The target was a primate protein containing the N-terminal histone-binding domain of the inhibitor of growth family. Its site was an extended, mostly helical surface of mixed nonpolar and charged residues, met by two helices of a 91-residue minibinder.

Target sequence: MLYLEDYLEMTEQLPMDLRDRFTEMREMDLQVQNAMDQLEQRVSEFFMNAKKNKPEWREEQMASIKKDYYKALEDADEKVQLANQIYDLQHL

Starting binder sequence: MKAEKAEKELEKLNIRLDKLREKEGKIYGKIVKAISKEIKLKIEDKDDEEKKEVKKEIKELLLELLEKTKKTDKFMKLAFEKFEENYKKLN

In silico complex, binder last:
């Protein structure tokens, strides 16, 4: 991602603790973004093909998509916690 | 045509999520620039008032980032809930 490489270079001037938290948060952002882009594509394909396939296929795909959504939500929740930590560090 | 309508609703939510993530990226850049400015002011031994103003800007930007991050997380949960709702309509 264009922003990640530029962001990492700019953050080299920051105190190490703050730089590590920003880097971790940005890496999590990219991880969540990639997961959601893939999920968007999988969900579109699921609804496009749902009626053409047997109920067993639909259940299997739903379980897989649901698992990927939960993982992305966990990563997004961790990102919120990182944002809180950055905010708290700056207020010290 | 329920499946097609459900796919469009999910697409609209995903577009809103992309816009929110773009705004978060811009805030990241502003925060890094503001912190870099604060470091320059400390090295150049500049006026205390300029340092206070930059610190205030950094605090405001960090609060904005936190609020946008929480909003993005909320919309991701809404998108998942909508997907589950639409799946139940198929069955």
């Amino acid at each position: 991602m264009l922003y990640l490489e530029d962001y990492l270079e700019m953050t080299e001037q920051l105190p190490m603790d703050l730089r590590d938290r920003f880097t971790e948060m940005r890496e999590m952002d990219l991880q969540v973004q990639n997961a959601m882009d893939q999920l968007e594509q999988r969900v579109s394909e699921f609804f496009m093909n749902a009626k053409k396939n047997k109920p067993e296929w639909r259940e299997e795909q739903m379980a897989s998509i649901k698992k990927d959504y939960y993982k992305a939500l966990e990563d997004a929740d961790e990102k919120v916690q990182l944002a809180n930590q950055i905010y708290d560090l700056q207020h010290l | 045509m329920k499946a097609e309508k459900a796919e469009k609703e999910l697409e609209k939510l995903n577009i809103r999520l992309d816009k929110l993530r773009e705004k978060e990226g811009k805030i990241y850049g502003k925060i890094v620039k503001a912190i870099s400015k604060e470091i320059k002011l400390k090295i150049e031994d500049k006026d205390d008032e300029e340092k206070k103003e930059v610190k205030k800007e950094i605090k405001e930007l960090l609060l904005e980032l936190l609020e946008k991050t929480k909003k993005t997380d909320k919309f991701m949960k809404l998108a998942f809930e909508k997907f589950e709702e639409n799946y139940k309509k198929l069955n």

All structures and effects on binding were computed rather than measured, and are at best plausible estimates.

The first step made the swap L17I in binder helix 1, where leucine grazed target Met36. The predicted consequence was strengthened binding, and the variant became the working design. Isoleucine also only brushed Met36, so local contacts did not explain the gain. Elsewhere, binder Ile39 reached target Pro15, while binder Glu7 lost a hydrogen bond to target Ser44.

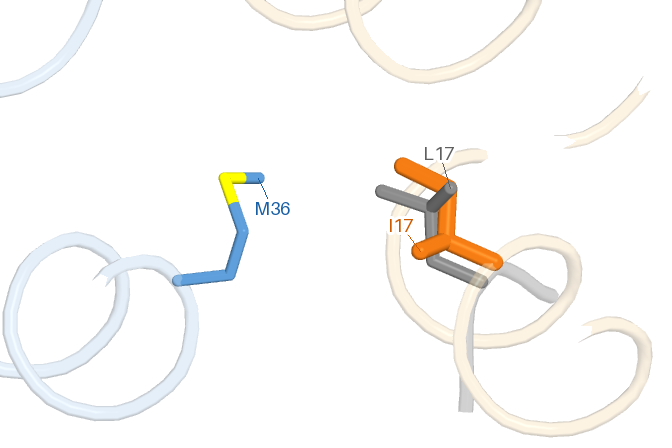
L17I beside target Met36, with the old side chain gray, the new one orange and the target residue blue. In every panel, a dashed line is a polar contact in that particular model; some don't hold up in repeat predictions, and the text doesn't count them.

Step 2, M76W, replaced a helix 2 methionine nestled among target Val32, Met36, Ala72, Leu73 and Ala76. Computed binding came out far weaker than for the working design. Tryptophan kept Met36 but traded the others for target Leu39 and Tyr69, suggesting that its rigid ring could not fit where the flexible methionine had.

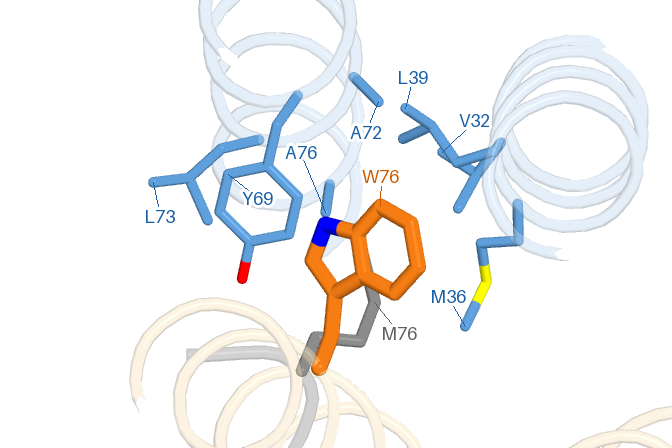
M76W among target Val32, Met36, Tyr69, Ala72, Leu73 and Ala76.

Step 3, S36V, changed a helix 1 serine that skimmed target Met10, Gln13 and Leu14. The variant was predicted to be a stronger binder and was carried forward. Valine rested against Gln13, and binder Val32 gained contact with target Phe22. The added nonpolar surface probably seated this stretch of helix more closely.

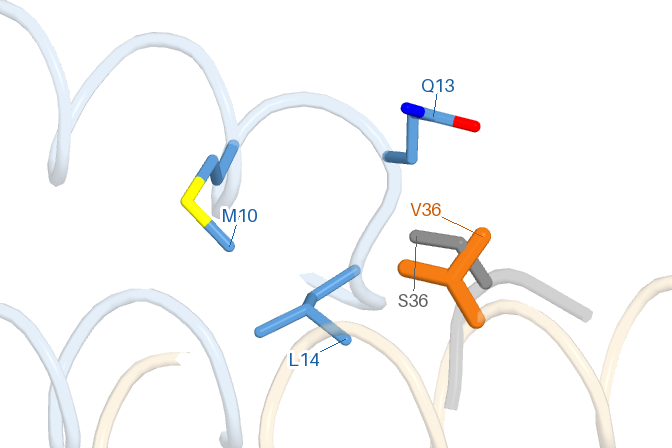
S36V with target Met10, Gln13 and Leu14.

Step 4, E7R+K59Y, altered a helix 1 glutamate at the fringe of target Ser44 and a helix 2 lysine lying against target Leu92. The modelled verdict was a greatly impaired binder. Arginine met target Phe47 and tyrosine met target Leu18, but the whole binder sat differently, and neither swap could be blamed alone.

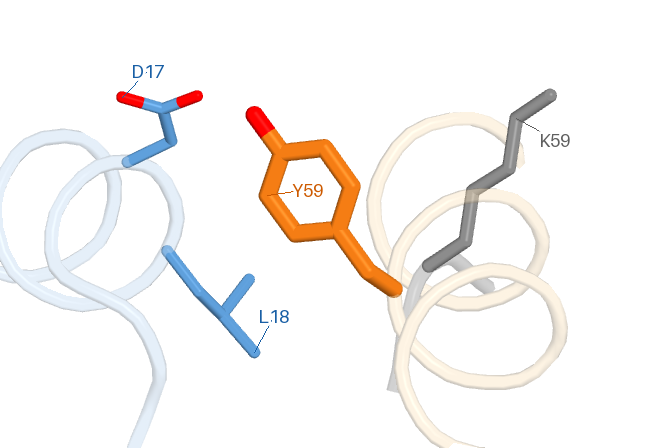
K59Y near target Asp17 and Leu18, with the old binder superposed on the new pose.

Step 5 was V32Y+D73E. The helix 1 valine touched target Tyr7, Met10, Thr11, Leu14 and Phe22, while the helix 2 aspartate lay near the like charge of target Asp77. The binder's predicted hold was essentially unchanged, and the pair was not kept. Tyrosine retained only Phe22 of that patch but hydrogen-bonded to target Thr23. Glutamate added packing against target Ala76, Asp77 and Val80 without escaping the like charge. Gains and losses may have cancelled.

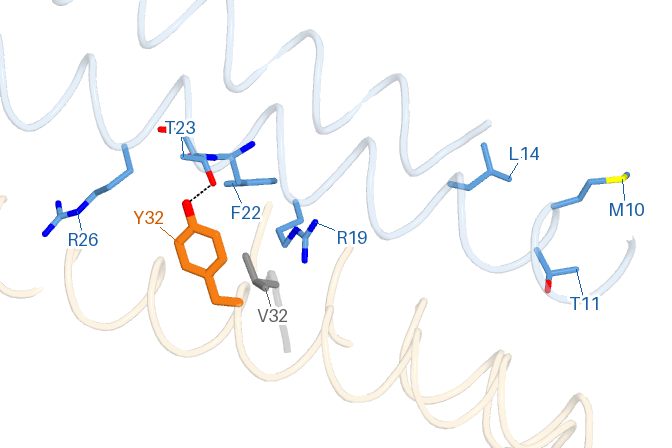
V32Y with target Met10, Thr11, Leu14, Phe22 and Thr23.

Step 6, Y87P, replaced a tyrosine late in binder helix 2 that leaned on target Phe46, Arg58 and Met62. For predicted binding, the swap was harmful. Proline kept only Met62. Loss of the broad ring was a likely cause, and proline, lacking a backbone amide hydrogen, may also have disturbed the helix.

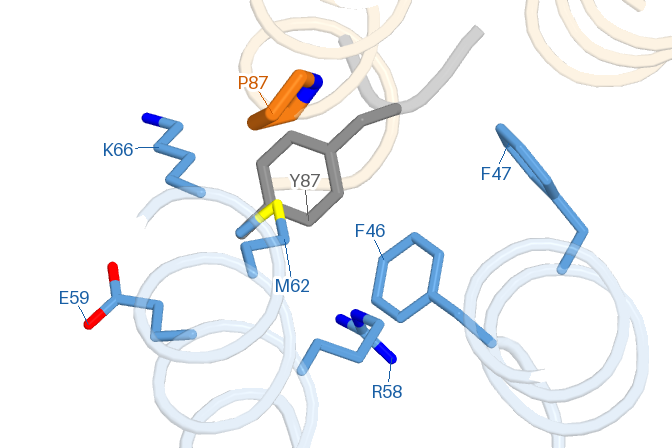
Y87P with target Phe46, Arg58 and Met62.

Step 7, L90I, changed a leucine near the end of helix 2 that contacted target Phe46, Ala50 and Lys51. The computed consequence was preserved binding, and leucine stayed. Isoleucine lay against target Phe46 and Phe47, apparently exchanging one nonpolar fit for a comparable one.

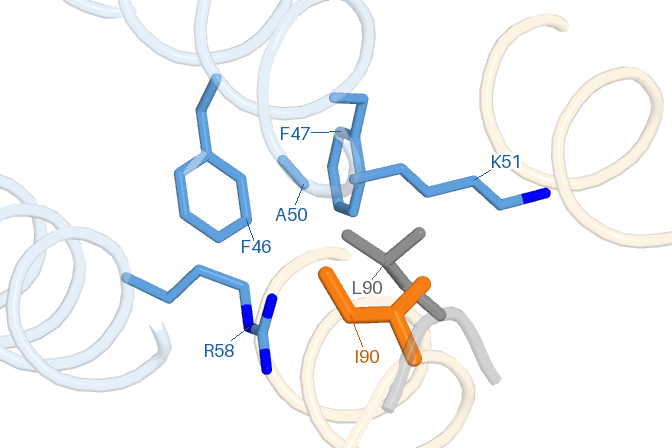
L90I with target Phe46, Phe47, Ala50 and Lys51.

Step 8 was E24P+Y28F, both in helix 1. The glutamate formed a salt bridge with target Lys79, close to target Asp29. The tyrosine hydrogen-bonded to the same lysine and covered target Tyr7, Met25 and Asp29. Predicted binding came out weaker than for the working design. Proline touched Asp29, and phenylalanine kept the ring contacts and added target Arg26, but both polar links to Lys79 vanished. Either loss, or helix strain from proline, could have been responsible.

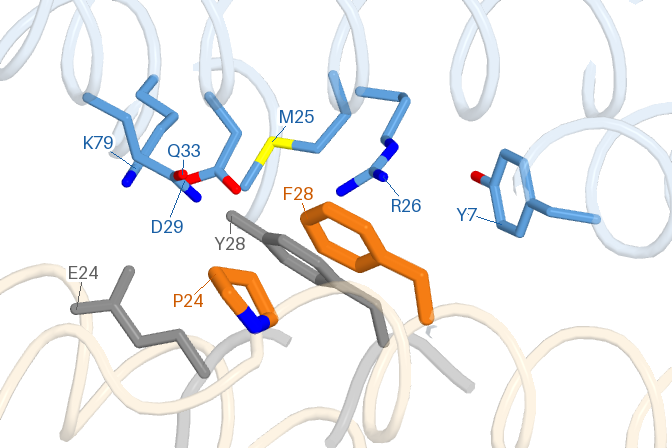
E24P+Y28F with target Tyr7, Met25, Arg26, Asp29 and Lys79.

Step 9, Y87D, returned to the binder tyrosine resting on target Phe46, Arg58 and Met62. Set against the working design, the variant was modelled as a weaker binder. Aspartate kept Met62 and formed a salt bridge with target Lys66. As with proline, Phe46 and Arg58 were released, and the new charge pair apparently could not replace the ring.

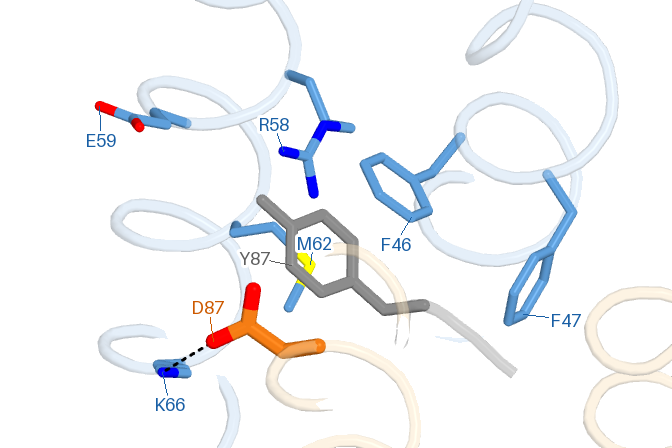
Y87D with target Phe46, Arg58, Met62 and Lys66.

Step 10, K33V, replaced a helix 1 lysine lying along target Met10. The predicted verdict was an impaired binder. Valine scarcely reached Met10, which suggested that the long hydrocarbon stem of lysine had supplied useful packing.

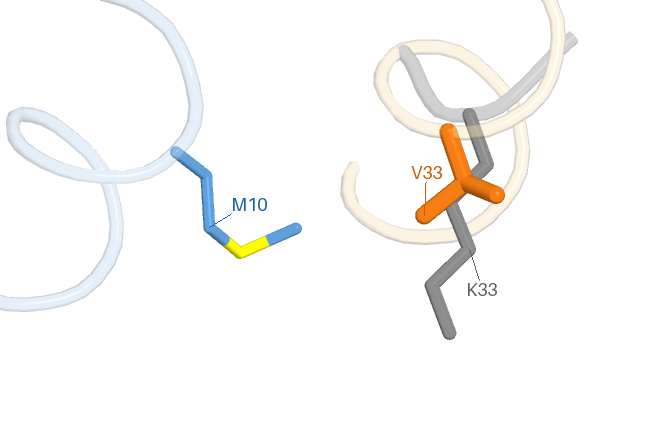
K33V beside target Met10.

Step 11, L62E+L66I, changed two helix 2 leucines, the first against target Ile86 and Tyr87 and the second against target Ala83. The binder's computed hold tightened greatly, and both swaps entered the working design. Glutamate kept the old packing and hydrogen-bonded to target Gln90 and His91, while isoleucine spanned target Ala83, Asn84 and Tyr87. Binder Tyr28 also moved its hydrogen bond from target Lys79 to Asp29 and gained target Phe22 and Arg26. Polar pairing and fuller packing plausibly both helped, but the swaps were not tested separately.

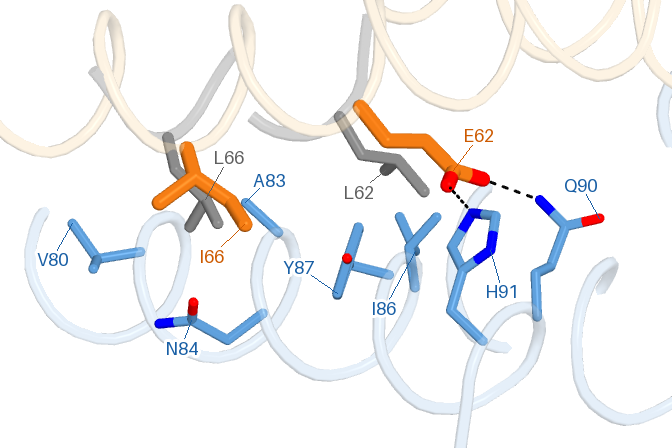
L62E+L66I with target Ala83, Asn84, Ile86, Tyr87, Gln90 and His91.

Step 12, I66H+L90W, replaced that isoleucine, on target Ala83, Asn84 and Tyr87, and the leucine on target Phe46, Ala50, Lys51 and Arg58. The pair was predicted to be very harmful to binding. The binder could not be placed reliably, so no new contacts could be read. A polar ring at binder position 66 or excess bulk at 90 might have spoiled the fit.

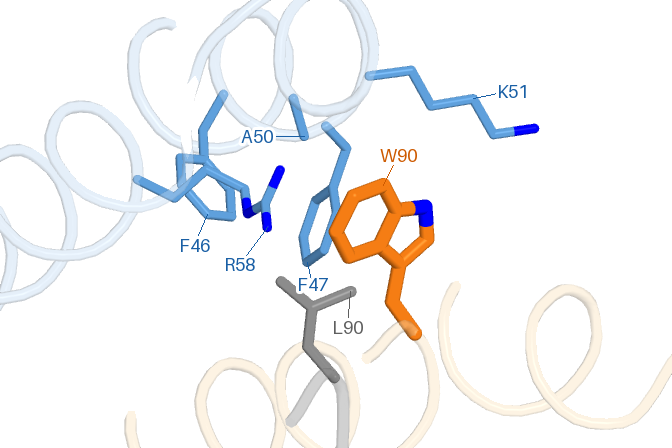
L90W with target Phe46, Ala50, Lys51 and Arg58.

Step 13, F80L, changed a helix 2 phenylalanine set against target Lys66, Tyr69 and Tyr70. The expected consequence was preserved binding, and the swap was not adopted. Leucine reached the same residues, and binder Glu84 gained a salt bridge with target Lys66. An aromatic ring therefore seemed dispensable here.

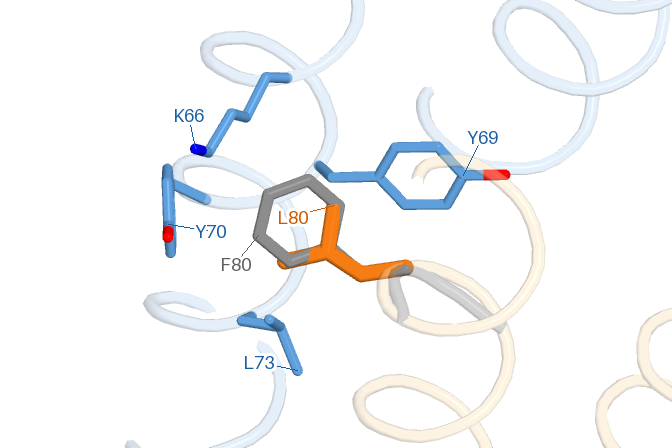
F80L with target Lys66, Tyr69, Tyr70 and Leu73.

Step 14, N14F, replaced a helix 1 asparagine that touched target Glu40. Modelled binding came out about equal to that of the working design, which was retained. Phenylalanine kept Glu40 and added target Met36, but the extra packing may have been offset by placing a nonpolar ring beside a charge.

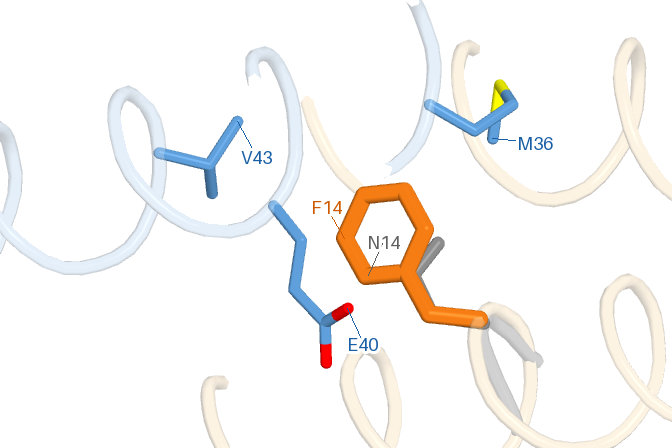
N14F with target Met36, Glu40 and Val43.

Step 15, F80L+Y87F, altered the binder rings facing target Lys66, Tyr69 and Tyr70 and target Phe46, Arg58 and Met62, respectively. The variant was predicted to be an equivalent binder and was not carried forward. Both sets of contacts survived, and the new phenylalanine added target Glu59. Since F80L alone had been neutral, binder Tyr87 appeared to work through its ring, with little need for the hydroxyl.

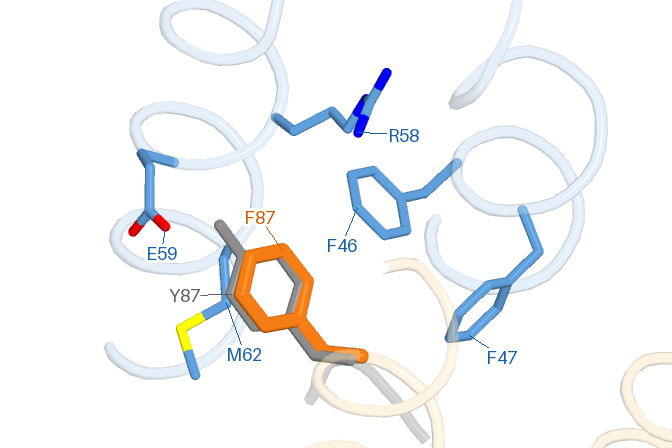
Y87F with target Phe46, Arg58, Glu59 and Met62.

Step 16, E38Y, changed a helix 1 glutamate that had no persistent partner on the target. The computed verdict was a severely impaired binder. Tyrosine found no partner either. Binder Tyr28 lost its packing and hydrogen bond with target Asp29, but contacts at the swapped position did not explain so large a decline.

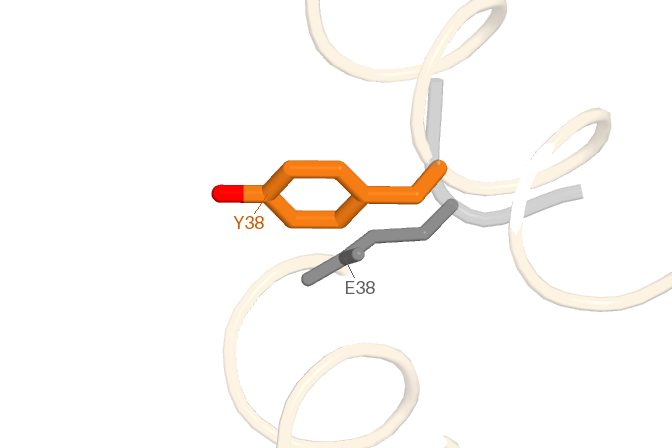
E38Y, with no target residue near enough to be drawn.

Step 17, R21A, removed a helix 1 arginine that formed a salt bridge with target Asp29 and lay against target Gln33, near the like charge of target Lys79. The binder's predicted hold loosened. Alanine kept only Gln33, and binder Tyr28 lost both target Phe22 and its hydrogen bond to Asp29. The arginine had probably supported a small polar network around that aspartate.

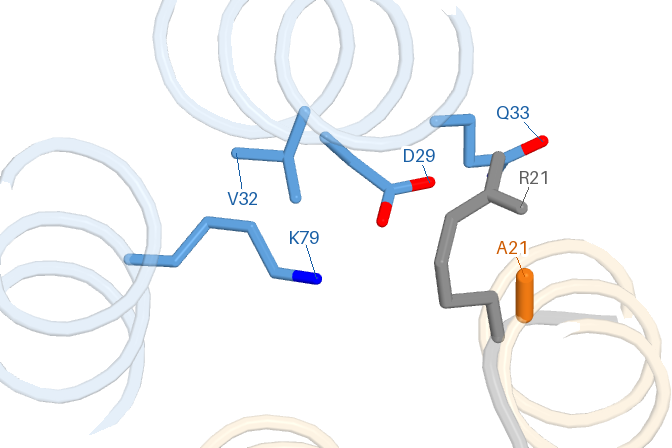
R21A with target Asp29, Val32, Gln33 and Lys79.

Step 18, R21Y, replaced the same arginine, the partner of target Asp29 and Gln33. For modelled binding, the swap was harmful. Tyrosine spread over target Val32, Gln33 and Met36, but the salt bridge disappeared and binder Tyr28 suffered the same losses. The decline with both a small and a large neutral residue pointed to a need for positive charge.

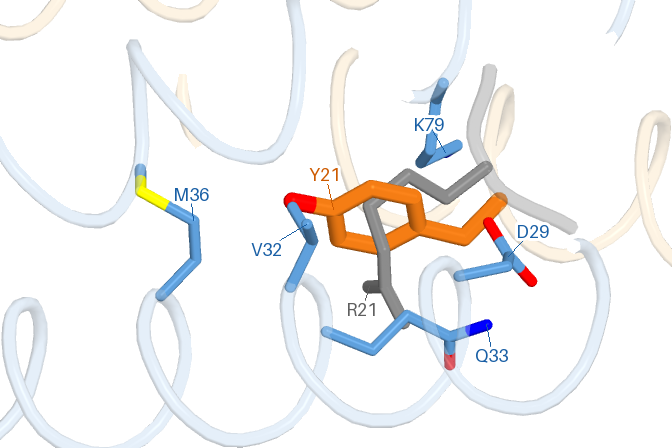
R21Y with target Asp29, Val32, Gln33 and Met36.

Step 19, V32D, changed the binder valine surrounded by target Tyr7, Met10, Thr11, Leu14 and Phe22. The predicted consequence was greatly weakened binding. Aspartate left that patch for a salt bridge with target Arg19, and binder Tyr28 lost contact with target Tyr7 and Phe22. Tyrosine had been tolerated here alongside D73E, so the likely problem was a charge facing a largely nonpolar surface.

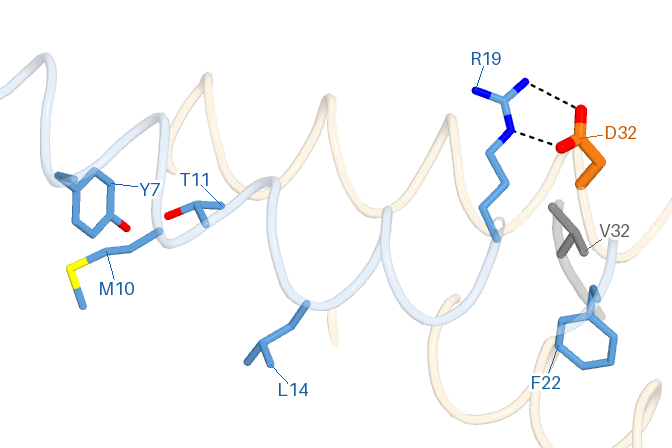
V32D with target Tyr7, Met10, Leu14, Arg19 and Phe22.

The best design overall carried L17I+S36V+L62E+L66I. It was predicted to bind far better than the starting design, with a confidently modelled interface.

Final binder sequence: MKAEKAEKELEKLNIRIDKLREKEGKIYGKIVKAIVKEIKLKIEDKDDEEKKEVKKEIKELELELIEKTKKTDKFMKLAFEKFEENYKKLN

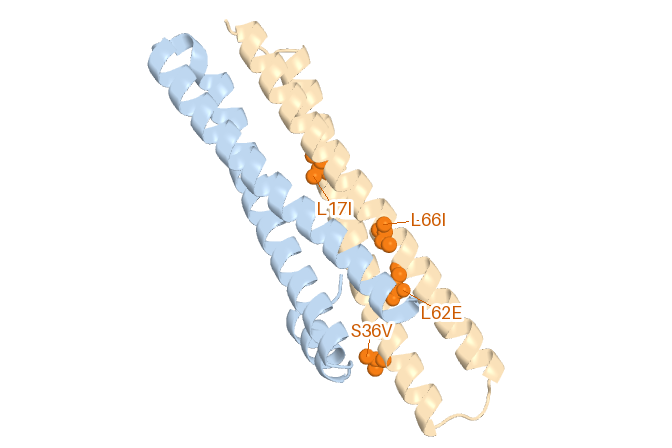
The whole final complex, with the target pale blue, the binder pale orange and the side chains that differ from the start as orange spheres.

The predictions favored a binder with nonpolar packing along both helices and a few well-placed polar links. On binder helix 1, this meant a positive Arg21 and a hydrogen-bonding Tyr28 at target Asp29, an uncharged residue at 32 against the patch around target Phe22, a long side chain at 33 and valine at 36. Isoleucine at 17 and glutamate at 38 were also preferred, for unclear reasons. On binder helix 2, it meant Glu62 together with Ile66 along the target stretch from Ala83 to His91, a flexible methionine at 76, phenylalanine or leucine at 80, an aromatic ring at 87, and leucine or isoleucine at 90. Binder Phe83 also packed broadly but was never varied. The predictions argued against a bulky ring at binder position 76, an acid at 32, loss of the charge at 21 and loss of the ring at 87, even when the replacement made new contacts, and they disfavored both variants that put proline in a helix.